Nanobody mutations against a DUF4286 domain-containing protein

The target, a DUF4286 domain-containing protein from an Acidobacteriota bacterium: MLVYEVTVCLQYADEEAFRGFMTEAHIPDIVATGCFDQVSFQRLGEKHFRTQYQALHQEDLDRYLTQHAPQFREDFLKHFPGETEVERQVWTIEQSWS

The starting nanobody, numbered sequentially along its chain: QVQLVESGGGLVQTGGSLRLSCAASGRTFSLVSMGWFRQAPGKEREFVSSIFWSDGSTFYANSVKGRFTISRDNAKNTVYLQMNSLKAEDTAVYYCAARLIVDDTGYSYRLKLYWGQGTQVTVSS

The two are predicted to dock like this:
């Protein structure tokens, strides 16, 4: 299992507008690709957000990265053209407990 | 490494015009956008305008829409800001900025912002 993680520190955009875009359009459209089985949208204090997209298999993540990610990245950056603090990384889940 | 060289700032009267330029050099192959920010005395740096390198899409802060026009010359990796109908509140240091994707491993990346040295724009009545 893998986690595709995107972190955004807002510098200039309105926080309410960002939250609306993420929750009403961007994240739902990414979920609709069928590449991820769980998604969480998290906040660390003011203007610091993280979205974690869990893929069951490497093939699901690779499909997202090759077929969808470039368009979603461009759409995000065009909606927030002044924002510069964006980081992406991928985690491998070593073990889970429940 | 990317270097940004700005020019075109100066002193102008209210209602006047200035044209800023910024040339990018160095490793520009992952350039996402170029643009302009400004910082007035005692205020935070703010977004002014940007242009996407992929398709030439332009974006403006509400305070400059209709008065400022951003353009590019792809061959020179150069961006221009035409500033018309200048007002006293446009007085600021204007910074060229370039957004690049860096450290791209296919699974990881981050945005990197490169800044110019800034050029003073002063609008007097």
């Amino acid at each position: 299992m893998l986690v595709y993680e995107v972190t955004v520190c807002l510098q200039y955009a309105d926080e309410e507008a960002f939250r609306g875009f993420m929750t009403e359009a961007h994240i739902p459209d990414i979920v609709a690709t069928g590449c991820f089985d769980q998604v969480s949208f998290q906040r660390l204090g003011e203007k610091h957000f993280r979205t974690q997209y869990q893929a069951l298999h490497q093939e699901d993540l690779d499909r997202y990265l090759t077929q969808h990610a470039p368009q979603f990245r461009e759409d995000f950056l065009k909606h927030f053209p002044g924002e510069t603090e964006v980081e992406r990384q991928v985690w491998t889940i070593e073990q889970s407990w429940s | 490494q990317v270097q940004l060289v700005e020019s075109g700032g100066g002193l102008v009267q209210t209602g006047g015009s200035l044209r800023l330029s910024c040339a990018a050099s160095g490793r520009t192959f992952s350039l996402v956008s170029m643009g302009w920010f400004r910082q007035a005395p005692g205020k935070e740096r703010e977004f002014v305008s940007s242009i996407f390198w992929s398709d030439g899409s332009t974006f403006y802060a509400n305070s400059v829409k209709g008065r400022f026009t951003i353009s590019r010359d792809n061959a020179k990796n150069t961006v221009y800001l035409q500033m018309n109908s200048l007002k006293a509140e446009d007085t600021a240091v204007y910074y060229c900025a370039a957004r690049l994707i860096v450290d791209d491993t296919g699974y990881s990346y981050r945005l990197k912002l490169y800044w110019g040295q800034g050029t003073q724009v002063t609008v007097s009545s």

All structures and binding changes here are computer predictions, not measurements.

Round 1. Problem: What does Y107->F/L111->W, in CDR3, do to the starting binder? Solution: The predicted effect is negative. Position 107 trades hydrogen bonds to target Q58 and D62 for a backbone bond to V90. W111 reaches more target residues than leucine, including R73 and F76, but loses the backbone bond to V86. Its bulk may disturb the fit, though neither mutation is isolated.

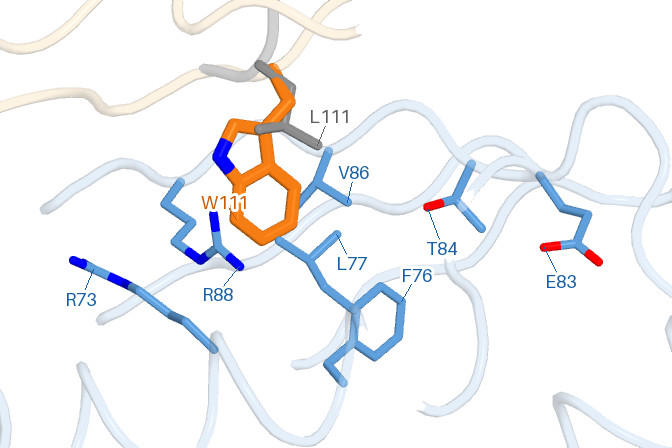
L111->W near target R73, F76, L77 and V86, with the old side chain gray, the new one orange and target residues blue. Only one of the repeated predictions is pictured each time, with dashes for its possible hydrogen bonds; the text goes by what most predictions agree on, which may be fewer bonds.

Round 2. Problem: How does the starting binder fare with S33->D/L113->M? Solution: The pair is expected to help, and this variant becomes the current lead. In CDR3, M113 keeps leucine's contact with target T84 and adds G82, perhaps because a flexible chain suits that loop. Position 33, in CDR1, has no steady contact before or after. The credit cannot be divided.

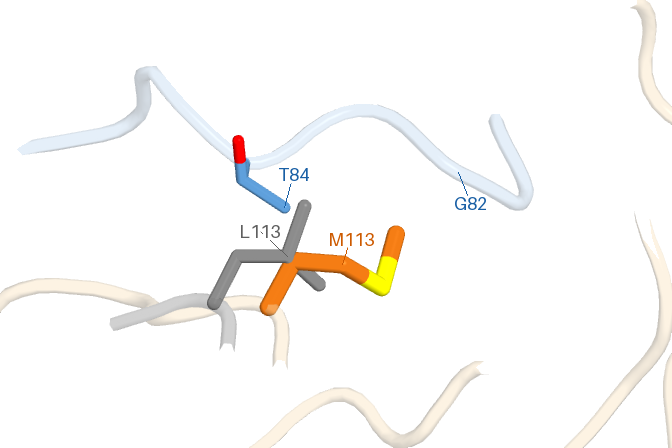
L113->M beside target G82 and T84.

Round 3. Problem: What follows from F52->T in CDR2 of the current lead? Solution: It is predicted to destabilize the complex severely. The phenylalanine ring lies against target helix residues E74, L77 and K78, which threonine seems too short to reach. Nearby, binder S54 loses its hydrogen bond to E74, and binder D55 its salt bridge to K78.

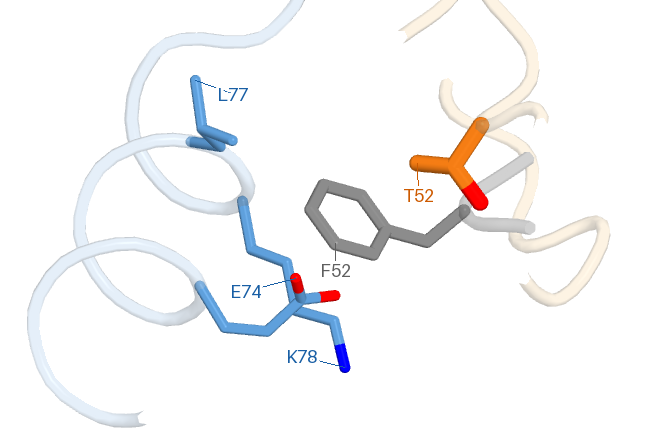
F52->T with target E74, L77 and K78.

Round 4. Problem: What is the effect of S50->M/R99->M? Solution: The pair is expected to hurt. In CDR2, M50 rests on target P81, which serine only grazes. In CDR3, R99 hydrogen-bonds to the target backbone at L77, F80 and E83, whereas M99 merely leans on L77. Those lost bonds are a plausible cause, although two positions change.

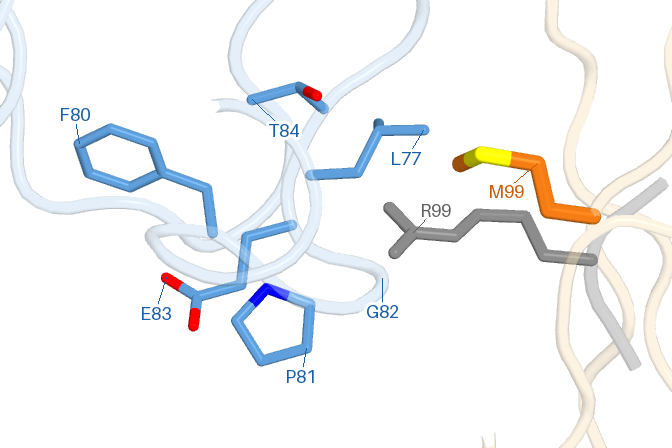
R99->M with target L77 and F80 through T84.

Round 5. Problem: How does S108->N in CDR3 compare with the current lead? Solution: It is predicted to be tolerated, with no clear gain, and is not kept. Serine brushes target R88 and Q89, while asparagine hydrogen-bonds to the backbone of V90. The new bond may only repay the cost of displacing water.

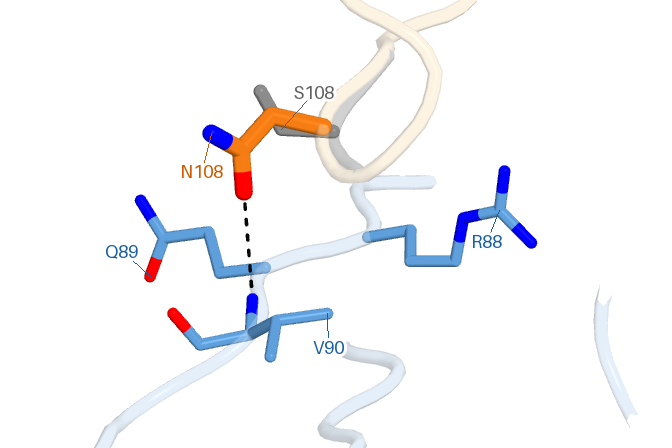
S108->N beside target R88, Q89 and V90.

Round 6. Problem: What happens with L111->K? Solution: The predicted effect is strongly negative. Leucine nestles against target L77, T84 and V86, but with lysine the binder cannot be placed reliably. Burying a charge in this largely nonpolar patch is probably costly.

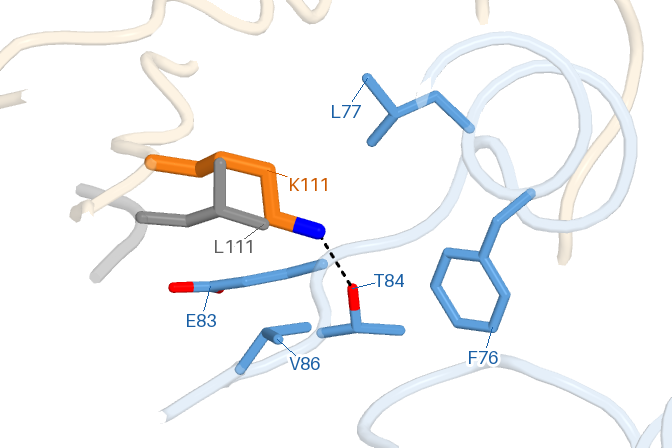
L111->K with target F76, L77, T84 and V86.

Round 7. Problem: What does R99->E do? Solution: It is predicted to be very damaging, and the model finds no trustworthy binding arrangement. Arginine presumably donates its hydrogen bonds to backbone carbonyls of target L77, F80 and E83. Glutamate cannot do so, and its negative charge would repel those oxygens.

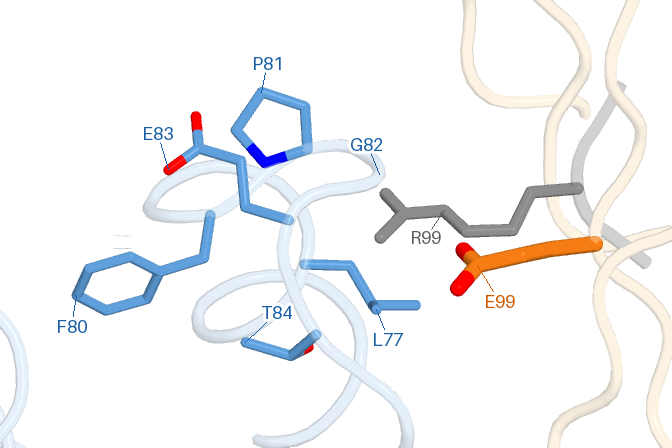
R99->E with target L77, F80, P81 and E83.

Round 8. Problem: How does R99->I fare? Solution: This mutation is expected to hurt badly. Isoleucine still touches target L77 and T84, but loses P81 and arginine's hydrogen bonds to the backbone. Nonpolar contact alone appears insufficient here.

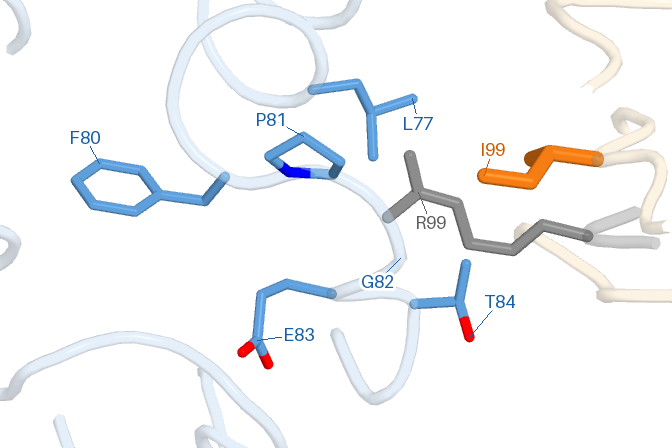
R99->I with target L77, P81 and T84.

Round 9. Problem: What comes of F59->L in CDR2? Solution: The predicted effect is neutral, and the current lead stays. Leucine keeps phenylalanine's contact with target K78 and adds P81, while binder D55 loses its salt bridge. An aromatic ring seems unnecessary at this position.

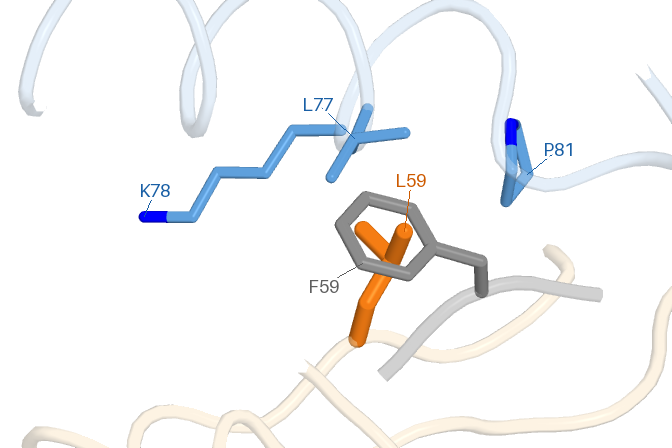
F59->L near target K78 and P81.

Round 10. Problem: What does T105->S in CDR3 do? Solution: It is predicted to be advantageous and joins the current lead. Neither side chain steadily touches the target. Binder Y109 swaps its backbone bond with target R88 for a side-chain one, W115 meets target Y12, and Y107 loses its bond to target D62. The loop may settle differently, but these contacts do not clearly explain the gain.

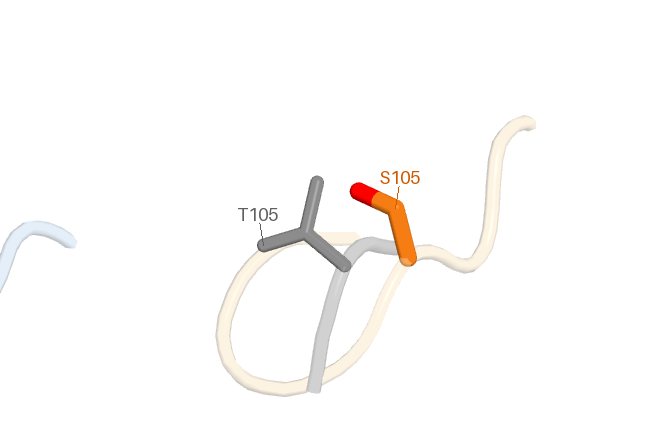
T105->S, with no target residue near enough to draw.

Round 11. Problem: What is the effect of S50->Y on the current lead? Solution: It is predicted to destabilize the complex greatly. Tyrosine presses on target P81, which serine hardly reaches, and the binder shifts. Contacts between binder F37 and target Y12, and binder D55 and target K78, disappear. The ring is probably too large for the space.

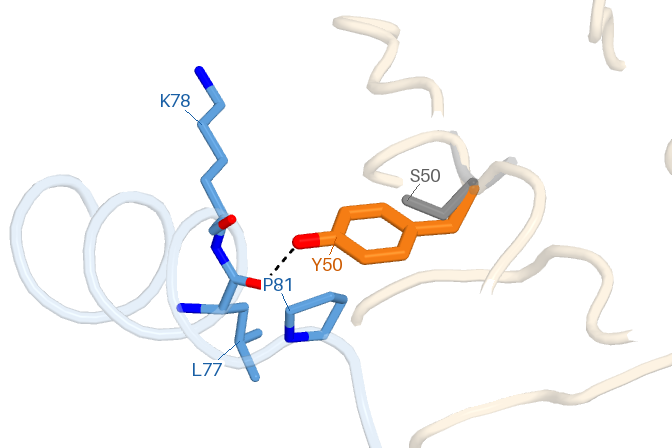
S50->Y near target L77, K78 and P81, with the old binder overlaid on the new pose.

Round 12. Problem: How does the CDR3 pair S108->I/R110->K fare? Solution: The predicted effect is sharply negative. Isoleucine, like serine, only skims target R88. K110 touches target E87, where arginine has no steady partner. Elsewhere, binder R99 loses its bond to the target's E83 backbone, but the local contacts do not account for so large a drop.

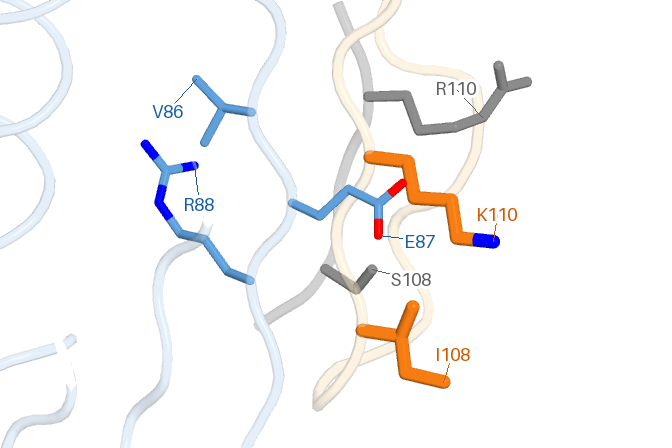
S108->I/R110->K with target V86, E87 and R88.

Round 13. Problem: What follows from R99->T/L111->Q? Solution: The pair is predicted to be highly damaging. T99 just brushes target G82, with none of arginine's hydrogen bonds. Q111 makes a backbone bond with target V86 but gives up leucine's contacts with L77 and T84. Both losses could contribute, as both positions otherwise cover L77.

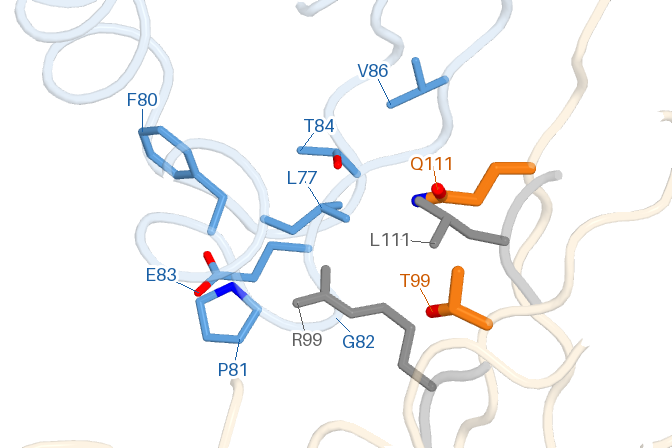
R99->T/L111->Q with target L77, F80 through T84, and V86.

Round 14. Problem: What happens with Y107->D? Solution: The mutation is predicted to be tolerated, but is not carried forward. Aspartate loses tyrosine's hydrogen bond to target Q58 and contact with L65. Its backbone still bonds to target R88 and now also to V90, suggesting that the main chain matters more here than the ring.

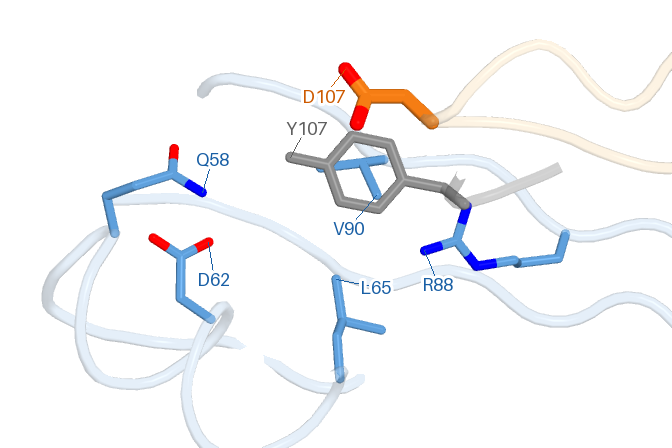
Y107->D with target Q58, D62, L65, R88 and V90.

Round 15. Problem: What does R110->K do alone? Solution: It is expected to hurt. Lysine again gains contact with target E87, while neighboring binder Y109 loses its hydrogen bond to target R88, a possible cause. The drop is smaller than in round 12, implying that S108->I adds to the predicted harm there.

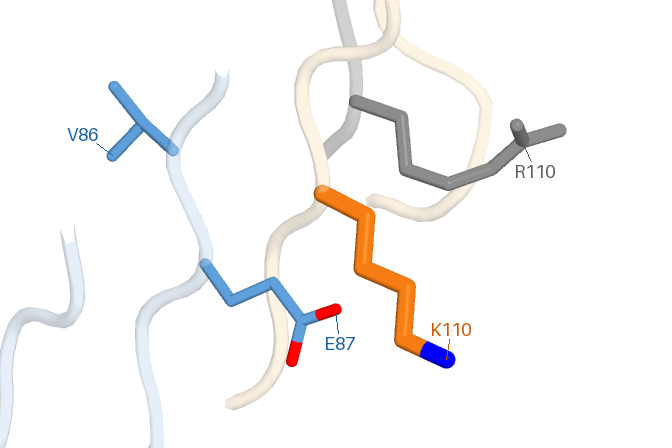
R110->K beside target V86 and E87.

Round 16. Problem: How does G106->V/Y109->M in CDR3 compare with the current lead? Solution: The predicted effect is negative. M109 stays against target R88, now bonding through its backbone, but loses tyrosine's side-chain bond and its contact with R73. V106 grazes target R88 and V90, where glycine has no steady contact. Losing either the ring or glycine's flexibility could be responsible.

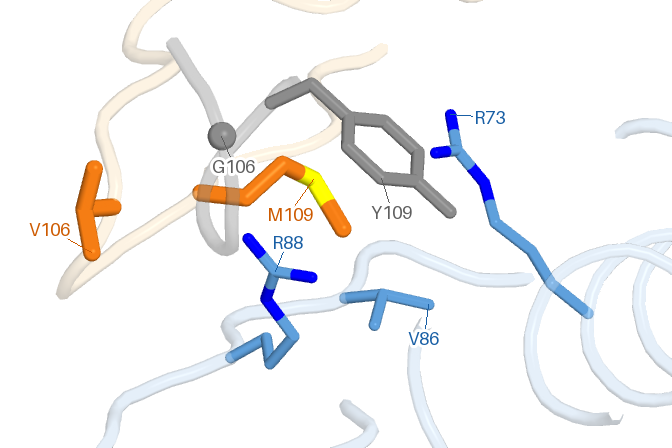
G106->V/Y109->M with target R73, V86 and R88.

Round 17. Problem: What comes of D33->S/M113->P? Solution: The pair is predicted to destabilize the complex. Serine loses aspartate's faint contact with target L77 and P81. Proline touches target T84 instead of methionine's G82, and binder L111 leaves target L77. Proline may constrain CDR3 awkwardly, but its effect cannot be separated from the reversion at 33.

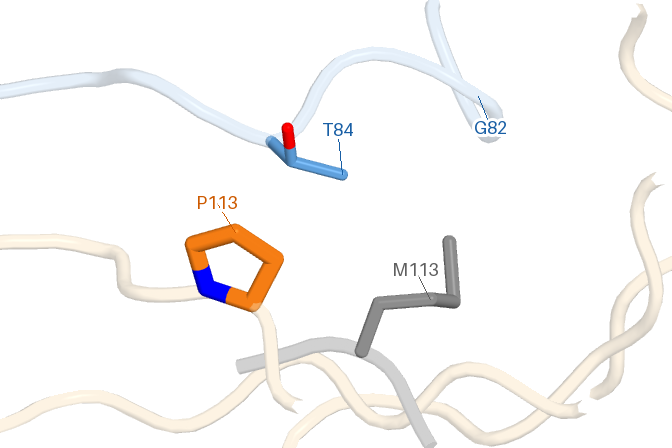
M113->P with target G82 and T84.

Round 18. Problem: What is the effect of F52->P/G106->N? Solution: The pair is expected to hurt severely. Proline loses the ring's contacts with target E74, L77 and K78, while position 106 has no steady partner either way. The resemblance to round 3 points toward position 52, though N106 may contribute.

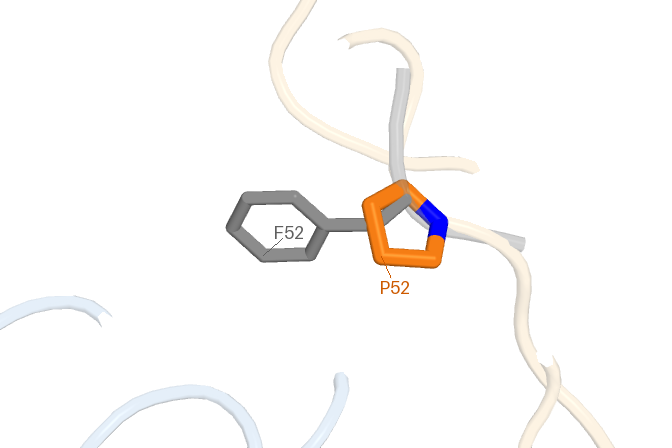
F52->P, with the old binder overlaid on the new pose and no target residue near enough to draw.

The best design comes from round 10 and carries S33->D/T105->S/L113->M. It is predicted to bind far better than the starting nanobody, with moderate confidence in the modelled interface.

Its sequence: QVQLVESGGGLVQTGGSLRLSCAASGRTFSLVDMGWFRQAPGKEREFVSSIFWSDGSTFYANSVKGRFTISRDNAKNTVYLQMNSLKAEDTAVYYCAARLIVDDSGYSYRLKMYWGQGTQVTVSS

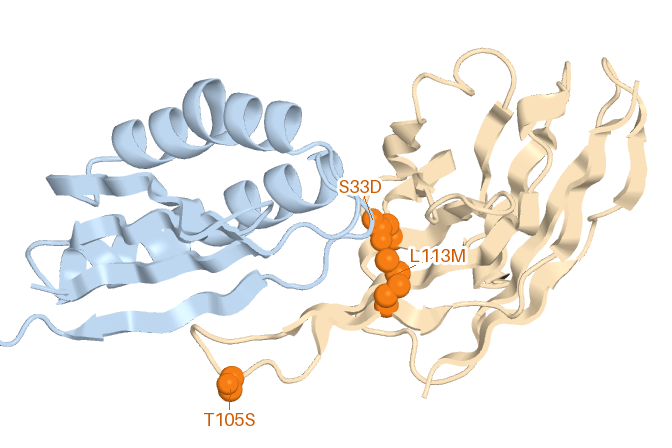
The final complex, with the target pale blue, the binder pale orange and the changed side chains as orange spheres.

For this target, the predictions favor a binder that covers L77 and the loop after it. Three binder positions appear to carry the interface: an aromatic ring at 52 against the target helix, arginine at 99 to hydrogen-bond to the target backbone, and a medium-sized nonpolar residue, leucine, at 111. They also favor keeping R110 and, less certainly, Y109 against target R73 and R88. Serine is preferred at 105, and D33 with M113 as a pair. Binder positions 59, 107 and 108 accept leucine, aspartate and asparagine, respectively. The predictions argue against small side chains at 52, a bulky ring at 50, acidic or nonpolar replacements at 99, and a charge at 111.